A minibinder against a phosphoesterase from Eubacteriales

The target is a phosphoesterase from bacteria of the order Eubacteriales, and the chain shown may be only one domain of the protein.

Target sequence: MRILIVSDSHGRIAPALRKARELGELSLLLHLGDHGEDGKQMAQALKIPCRCIQGNCDLGSGLPEEMRLPLPGNGWLMACHGHRYGVKYTLDRLFYRAMEQDVKVALFGHTHRRYLQWEGGILLLNPGSCAQPADGACSMALLDVDRDHFEARHIFLEEIPGGE

Starting binder, 92 residues: QDPENSTVRVEPVRDRRGRPKLRIILRRSNGREVSATVSPELGEVLARRFRRYTGLLRDNADRLSPEERRRARRAIRLLFRFVEALARRQRQ

Modelled complex:
């Protein structure tokens, strides 16, 4: 199972979509909020299902604020935008929530910064922003899951000088 | 180790910018301690939950179902795991 994780796209998806087509078979797109419609457009173009989370900029969208998804091999992930957990200031509240939910992965966005760290047996992962990075590079993330292994990495997007 | 015989205390501290924080200190029945620094709001919630569950097990054990006792023990162990994980990160 190969999951593409995108966040904080703010209406600009062309570089992310081009890169996603190079990644081989994708099973699911998770969009962690701030223009959830972007996630739907990407998933339609890639012909894969989409699950989208409400960000702080998605008021009135009807999207869920948080979700918990089963993983192959008896695991769960949780996904949220992160703003309700104060992730710009500390990850402590998100980490506590992830432990309560007994998940293997906690996905968040909002900071526009990449993050990938194991904490107490839980992977905390922020794909960064594919449009407006605060850490100098446009990015998304890829999560590969099967029964025997579980791997995550960031995918860096090309910069297009002077271009759209 | 017996989770119901564990204790918690909090100590006010300040970070490098002088902002108030709490040091939460959990003590196991064998006397070993683990501590981490957290926001005051989170520290108060954790300490309150810890005291509630240890108090339930100490004072009301025979009034709890086996499932309720298991839940309380799991909650205490969760709090130890959380503080230990923060402690490891804060040492790095």
């Amino acid at each position: 199972m190969r999951i593409l994780i995108v966040s904080d796209s703010h209406g600009r998806i062309a570089p992310a979509l081009r890169k996603a087509r190079e990644l081989g078979e994708l099973s699911l797109l998770l969009h962690l909020g701030d223009h959830g419609e972007d996630g739907k457009q990407m998933a339609q173009a890639l012909k894969i299902p989409c699950r989208c989370i409400q960000g702080n900029c998605d008021l009135g969208s009807g999207l869920p604020e948080e979700m918990r998804l089963p993983l192959p091999g008896n695991g769960w992930l949780m996904a949220c935008h992160g703003h309700r957990y104060g992730v710009k200031y500390t990850l402590d509240r998100l980490f506590y929530r992830a432990m309560e939910q007994d998940v293997k992965v906690a996905l968040f966005g909002h900071t526009h910064r990449r993050y990938l760290q194991w904490e107490g047996g839980i992977l905390l992962l922020n794909p960064g922003s594919c449009a407006q990075p605060a850490d100098g590079a446009c990015s998304m993330a890829l999560l590969d899951v099967d029964r025997d292994h579980f791997e995550a990495r960031h995918i860096f997007l090309e910069e297009i000088p002077g271009g759209e | 180790q017996d989770p119901e015989n564990s204790t918690v205390r909090v100590e006010p501290v300040r970070d490098r910018r002088g902002r108030p924080k709490l040091r939460i200190i959990l003590r196991r029945s064998n006397g070993r301690e683990v501590s981490a620094t957290v926001s005051p709001e989170l520290g108060e919630v954790l300490a309150r939950r810890f005291r509630r569950y240890t108090g339930l097990l100490r004072d009301n054990a025979d009034r709890l179902s086996p499932e309720e006792r298991r839940r309380a023990r799991r909650a205490i162990r969760l709090l130890f795991r959380f503080v230990e994980a923060l402690a490891r990160r804060q040492r790095q």

The site is a helical surface of the target, where F95, Y96 and M99 offer nonpolar area among the charged D92, R93 and E100, with E119 on a nearby strand. The starting binder meets it with L46 and R49 from its first helix and L78, L79, R81, F82, A85, L86 and R89 from its second. Every structure and outcome here comes from computation, and none from a laboratory measurement. Each candidate is made from the best design so far, called the template, and compared with it.

The first candidate carries L86A, which shortens a second-helix leucine that rests against the target's D92. It is predicted to bind worse, and the template is unchanged. The calculation finds no reliable placement for this binder. Alanine probably cannot reach the surface that leucine covers.

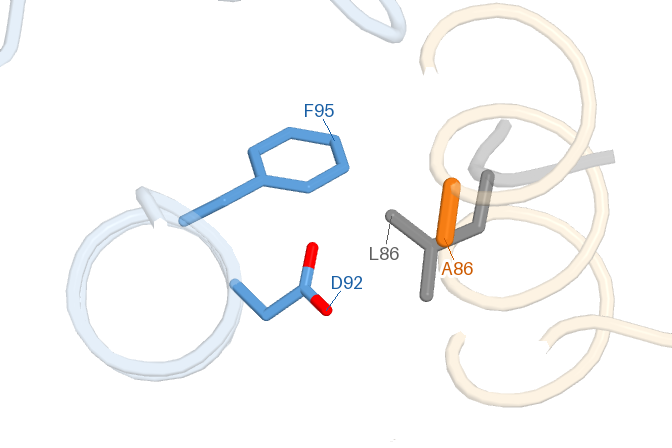
L86A is shown with the target's D92 and F95, with the old side chain in gray, the new one in orange and target residues in blue. Here and below, any dashes link polar atoms that lie close in one sampled model; a bond that most other predictions lack is treated as absent in the text.

L42F enlarges a first-helix leucine that only grazes the target's D92. The mutation is predicted to improve binding, and this candidate becomes the template. F42 lies against D92, R93 and Y96 of the target. The broad ring appears to fill space that leucine leaves open, where it can meet both an aromatic neighbor and the nonpolar stems of charged side chains.

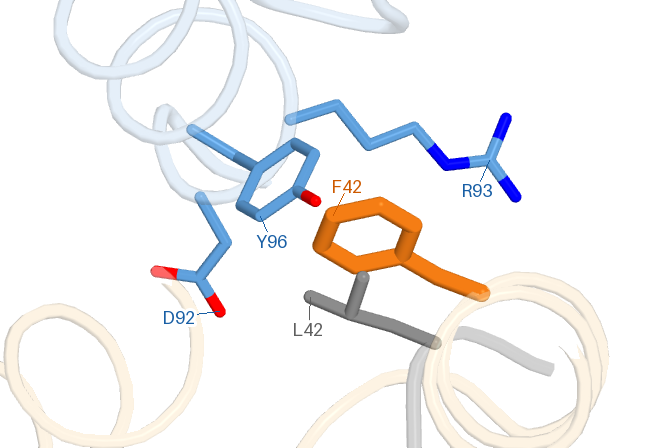
L42F is shown with the target's D92, R93 and Y96.

L78Y replaces a second-helix leucine that nestles against the target's Y96, M99 and E100. The candidate is predicted to bind much worse and is set aside. No dependable bound structure emerges. A plausible reading is that this position is already well filled and cannot accommodate a long, rigid ring.

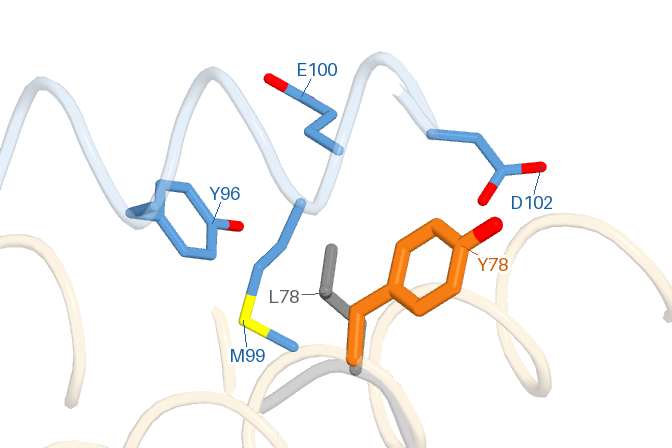
L78Y is shown with the target's Y96, M99, E100 and D102.

F42Y adds a hydroxyl to the binder ring that contacts the target's D92, R93 and Y96. The calculation disfavors it, so F42 stays. The binder adopts a different pose, with Y42 against the target's M99 and I122 and hydrogen bonded to D102. The hydroxyl may be awkward to accommodate in the original arrangement, and a new hydrogen bond elsewhere does not make up for leaving it.

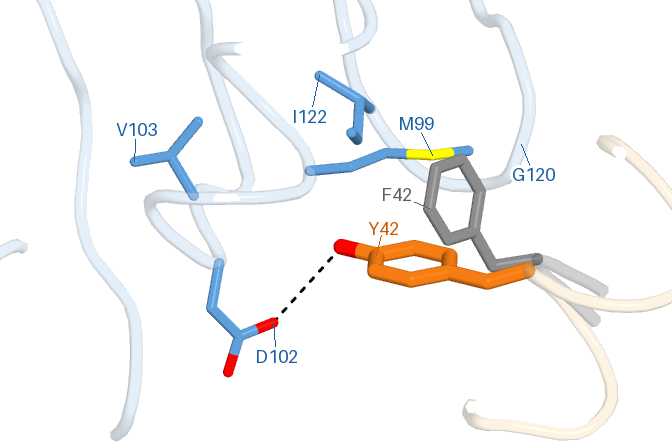
F42Y is shown with the target's M99, D102, V103, G120 and I122, with the old binder superimposed on the new pose.

L78H puts histidine in place of the binder leucine that touches the target's Y96, M99 and E100. It is predicted to impair binding severely, and L78 is kept. Again the binder cannot be placed with confidence. Histidine is smaller than tyrosine, so bulk is probably not the whole problem: both are flat and partly polar, while leucine is branched and wholly nonpolar.

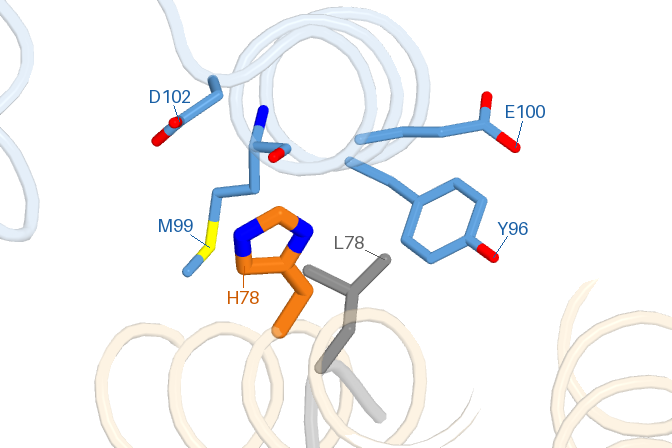
L78H is shown with the target's Y96, M99, E100 and D102.

L78M exchanges the same leucine, in contact with the target's Y96, M99 and E100, for methionine. This candidate is predicted to bind worse and is dropped, though the penalty is smaller than for either ring. M78 touches the same target residues, so the contacts alone do not explain the loss. Leucine's compact branch may fit more snugly than a flexible, linear chain.

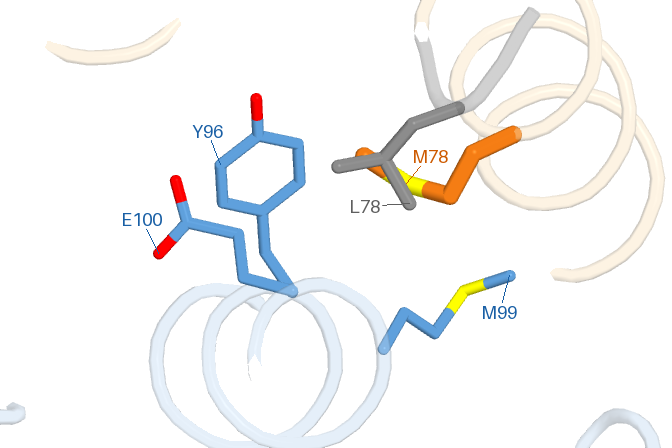
L78M is shown with the target's Y96, M99 and E100.

F82Y alters a second-helix ring at the center of the interface, where it meets the target's D92, F95, Y96 and M99. The mutation is disfavored by the calculation and is not retained. The pose shifts, and Y82 lies against the target's Y96 while hydrogen bonding to its backbone and to E100. The hydroxyl seems to find polar partners at the expense of the ring's original seat beside F95 and M99.

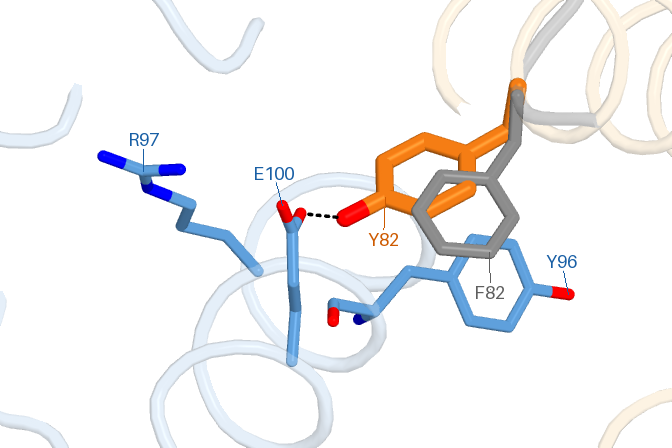
F82Y is shown with the target's Y96, R97 and E100, with the old binder superimposed on the new pose.

L46F places a ring at a first-helix position where leucine leans on the target's Y96. The candidate is predicted to bind much worse, leaving the template as it is. It yields no trustworthy pose. The substitution that helps at position 42 may crowd the interface here, one helical turn away, where leucine already reaches the target.

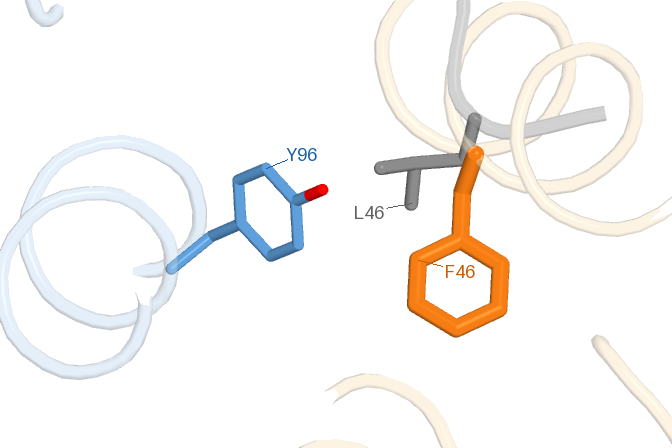
L46F is shown with the target's Y96.

S39D introduces a negative charge in the binder loop just before the first helix, where serine has only glancing contact with the target's R93. It is predicted to bind better, and the template now carries S39D with L42F. D39 rests against the target's Y89. No salt bridge is evident at this stage, but a carboxylate near R93 may be electrostatically favorable, and aspartate can also stabilize the start of a helix.

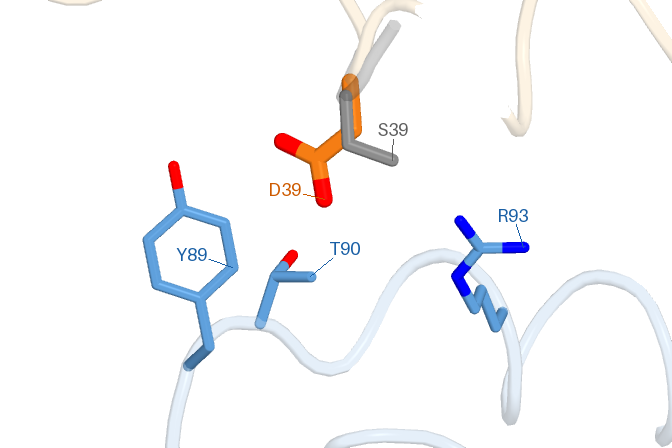
S39D is shown with the target's Y89, T90 and R93.

F82I substitutes isoleucine for the central binder ring that contacts the target's D92, F95, Y96 and M99. The calculation strongly disfavors it, and F82 remains. No reliable complex is obtained. Nonpolar character alone is apparently insufficient: isoleucine is shorter, branches close to the backbone and probably cannot span the same surface.

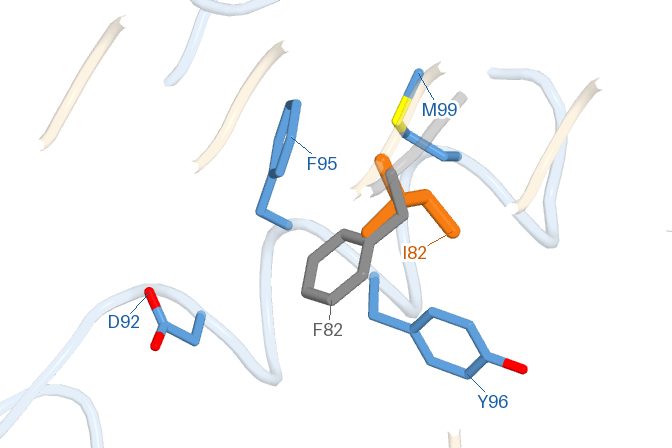
F82I is shown with the target's D92, F95, Y96 and M99.

The next candidate combines F42M and R81K. In the template, F42 touches the target's D92, R93 and Y96, while R81 on the second helix lies along M99. The pair is predicted to impair binding greatly and is discarded. M42 keeps the ring's partners, K81 hardly reaches M99, and the binder's E41 gains a salt bridge to the target's R93. Both replacements give up a flat group that may pack well, but their shares of the loss cannot be separated.

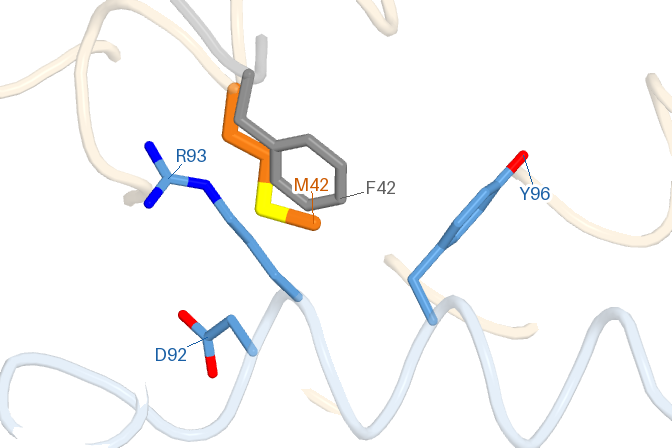
F42M is shown with the target's D92, R93 and Y96.

E41R and R89Y are also made together. The binder's E41, on the first helix, just brushes the target's R93, and its R89, on the second, forms salt bridges with D92 and E119. The candidate is predicted to bind much worse, and neither mutation is kept. Its placement on the target is uncertain. One change brings positive charge toward an arginine and the other withdraws it from acidic partners, so either or both could be responsible.

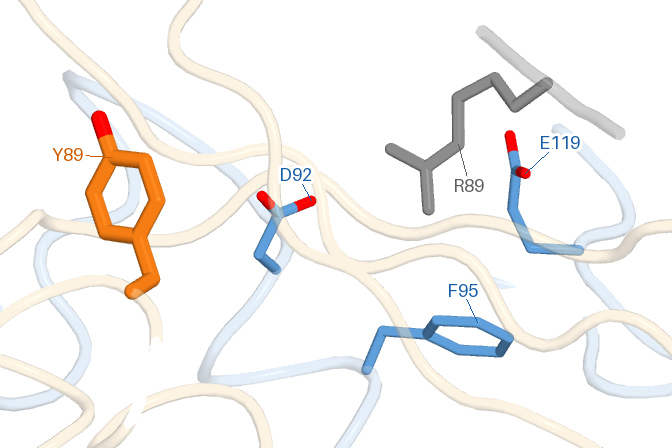
R89Y is shown with the target's D92, F95 and E119, with the variant superimposed on the earlier design's pose.

Another candidate pairs K21R with Y53D. K21, on the binder's second strand, hydrogen bonds to the target's Y89, whereas Y53, on the first helix, has no consistent contact with the target. The calculation favors the pair, and both join the template. R21 forms a salt bridge with the target's D92, while D53 still makes no lasting contact. Elsewhere, the binder's E41 pairs with R93 and its R49 loses a hydrogen bond to Y96. Better charge pairing may explain the gain, but neither mutation can be credited alone.

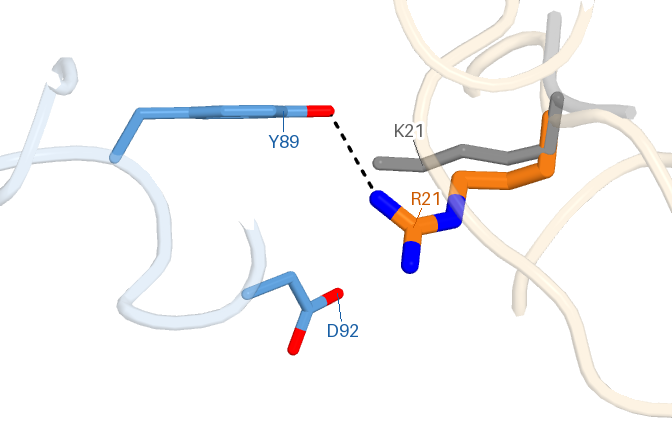
K21R is shown with the target's Y89 and D92.

F42L restores the original leucine at a binder position where the ring now rests on the target's R93 and Y96. The reversal is predicted to impair binding, so phenylalanine stays. L42 touches D92 and R93 but misses Y96. The binder's D39 gains a backbone hydrogen bond with D92, while its L86 loses contact with that residue. The result supports the inference that reaching Y96 is part of the ring's value.

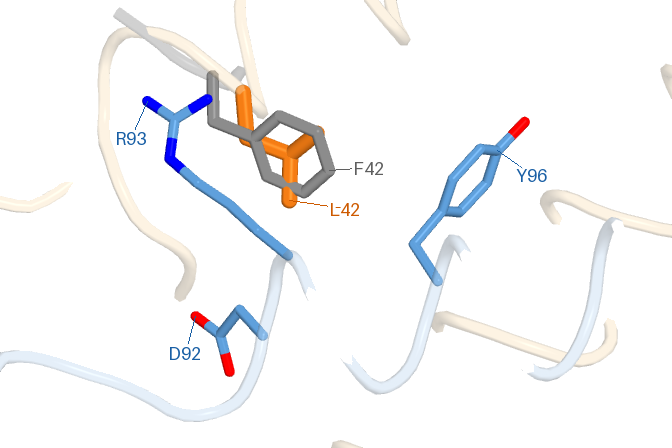
F42L is shown with the target's D92, R93 and Y96.

V38Y enlarges a valine on the binder's third strand that scarcely touches the target's D92. The candidate is predicted to bind much worse and is not carried forward. Y38 does settle against D92 and R93, but the binder's D39 and E41 lose their salt bridges to R93, and F42 loses contact with Y96. The new ring appears to gain its place by displacing more useful interactions.

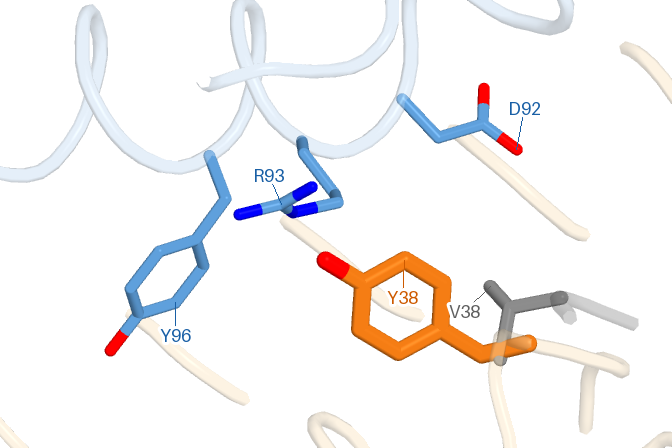
V38Y is shown with the target's D92, R93 and Y96.

R21W replaces the binder arginine that forms a salt bridge with the target's D92. Predicted binding is about the same, and the template keeps R21. W21 makes no persistent contact with the target. The salt bridge therefore seems dispensable, which cautions against attributing the earlier gain from K21R and Y53D to it.

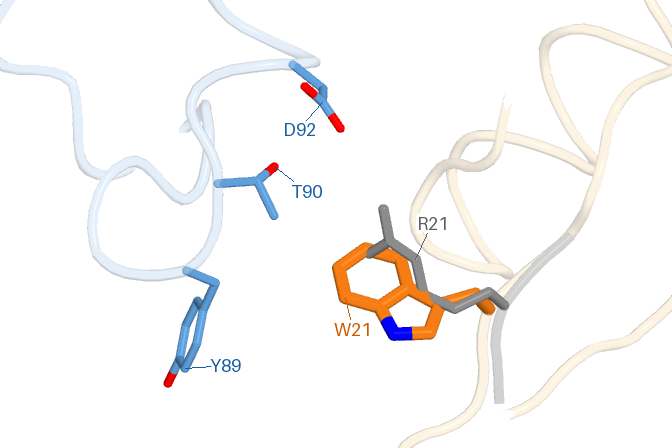
R21W is shown with the target's Y89, T90 and D92.

F42Y and L46V together change neighboring turns of the first helix, where F42 contacts the target's R93 and Y96 and L46 also touches Y96. The calculation strongly disfavors this candidate, and the template stands. Y42 keeps the ring's partners, but V46 no longer reliably reaches the target, and the binder's E41 loses its salt bridge to R93. Valine may be too short, although F42Y is disfavored alone in an earlier template and may share the blame.

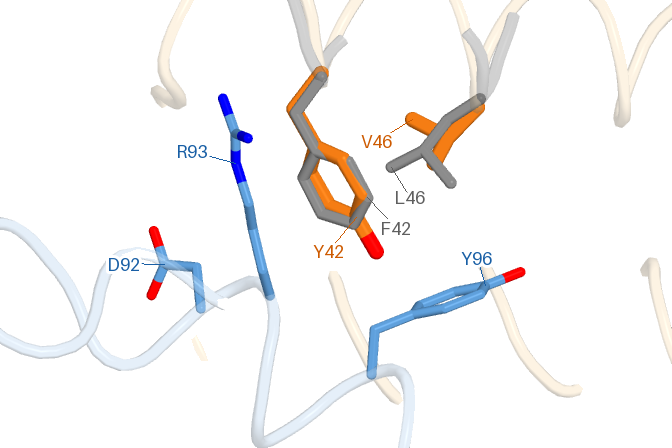
F42Y and L46V are shown with the target's D92, R93 and Y96.

V38Y is next combined with D39E. The binder's V38 makes only slight contact with the target's D92, and its D39 forms a salt bridge with R93. The pair is predicted to bind much worse and is set aside. Y38 lies against D92, E39 only skims R93, and the binder's E41 loses its bridge to R93. Since V38Y alone does similar damage, this says little about glutamate at position 39, except that the longer acid does not rescue the design.

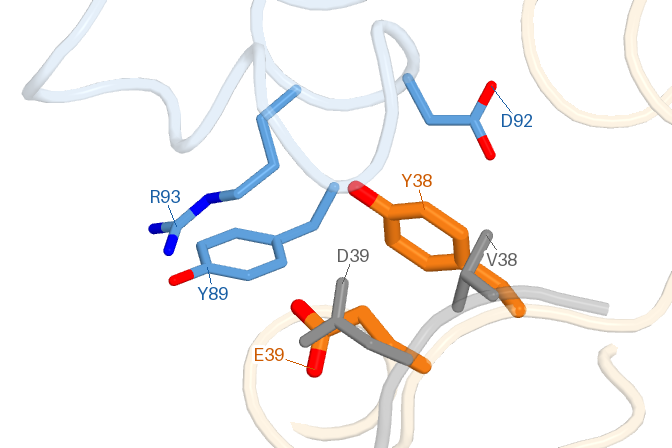
V38Y and D39E are shown with the target's Y89, D92 and R93.

The best design overall carries K21R, S39D, L42F and Y53D. It is predicted to bind far better than the starting binder, and its interface is modelled with confidence.

Final sequence: QDPENSTVRVEPVRDRRGRPRLRIILRRSNGREVSATVDPEFGEVLARRFRRDTGLLRDNADRLSPEERRRARRAIRLLFRFVEALARRQRQ

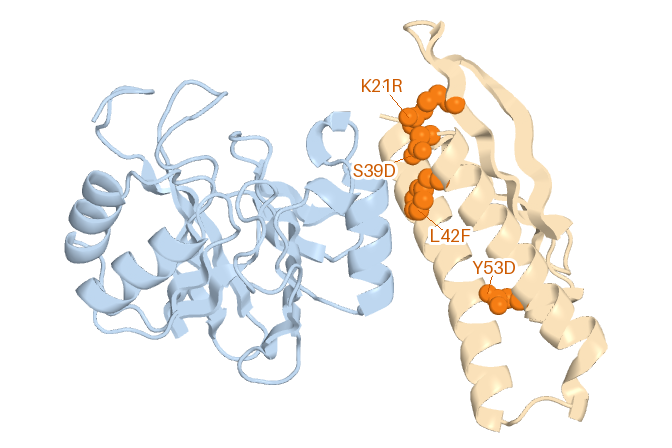
The whole final complex is shown with the target in pale blue, the binder in pale orange and the side chains that differ from the start as orange spheres.

Against this target, the predictions favor a closely fitted nonpolar center over F95, Y96 and M99. On the binder, that means phenylalanine at 82 across the middle of the patch, phenylalanine at 42 against R93 and Y96, and leucine at 46 and 78 against Y96. Leucine at 86, beside D92, is preferred to alanine. R81 and A85 complete the packing on M99 and F95, though neither is tested alone.

Around this center, the predictions favor complementary charge. The binder's D39 and E41 pair with the target's R93, and its R89 and R21 pair with D92. The evidence is most direct for aspartate at 39. E41 and R89 are changed only together, R21 can give way to tryptophan with little predicted effect, and the role of D53 is unresolved.

The changes to avoid, by these calculations, are rings at binder positions 46 and 78, methionine at 78, tyrosine at 38, and a hydroxyl or a smaller aliphatic side chain in place of F42 or F82. Added bulk is favored at 42, where it reaches Y96, and disfavored where it appears to crowd a filled position or disturb the charge pairs around R93.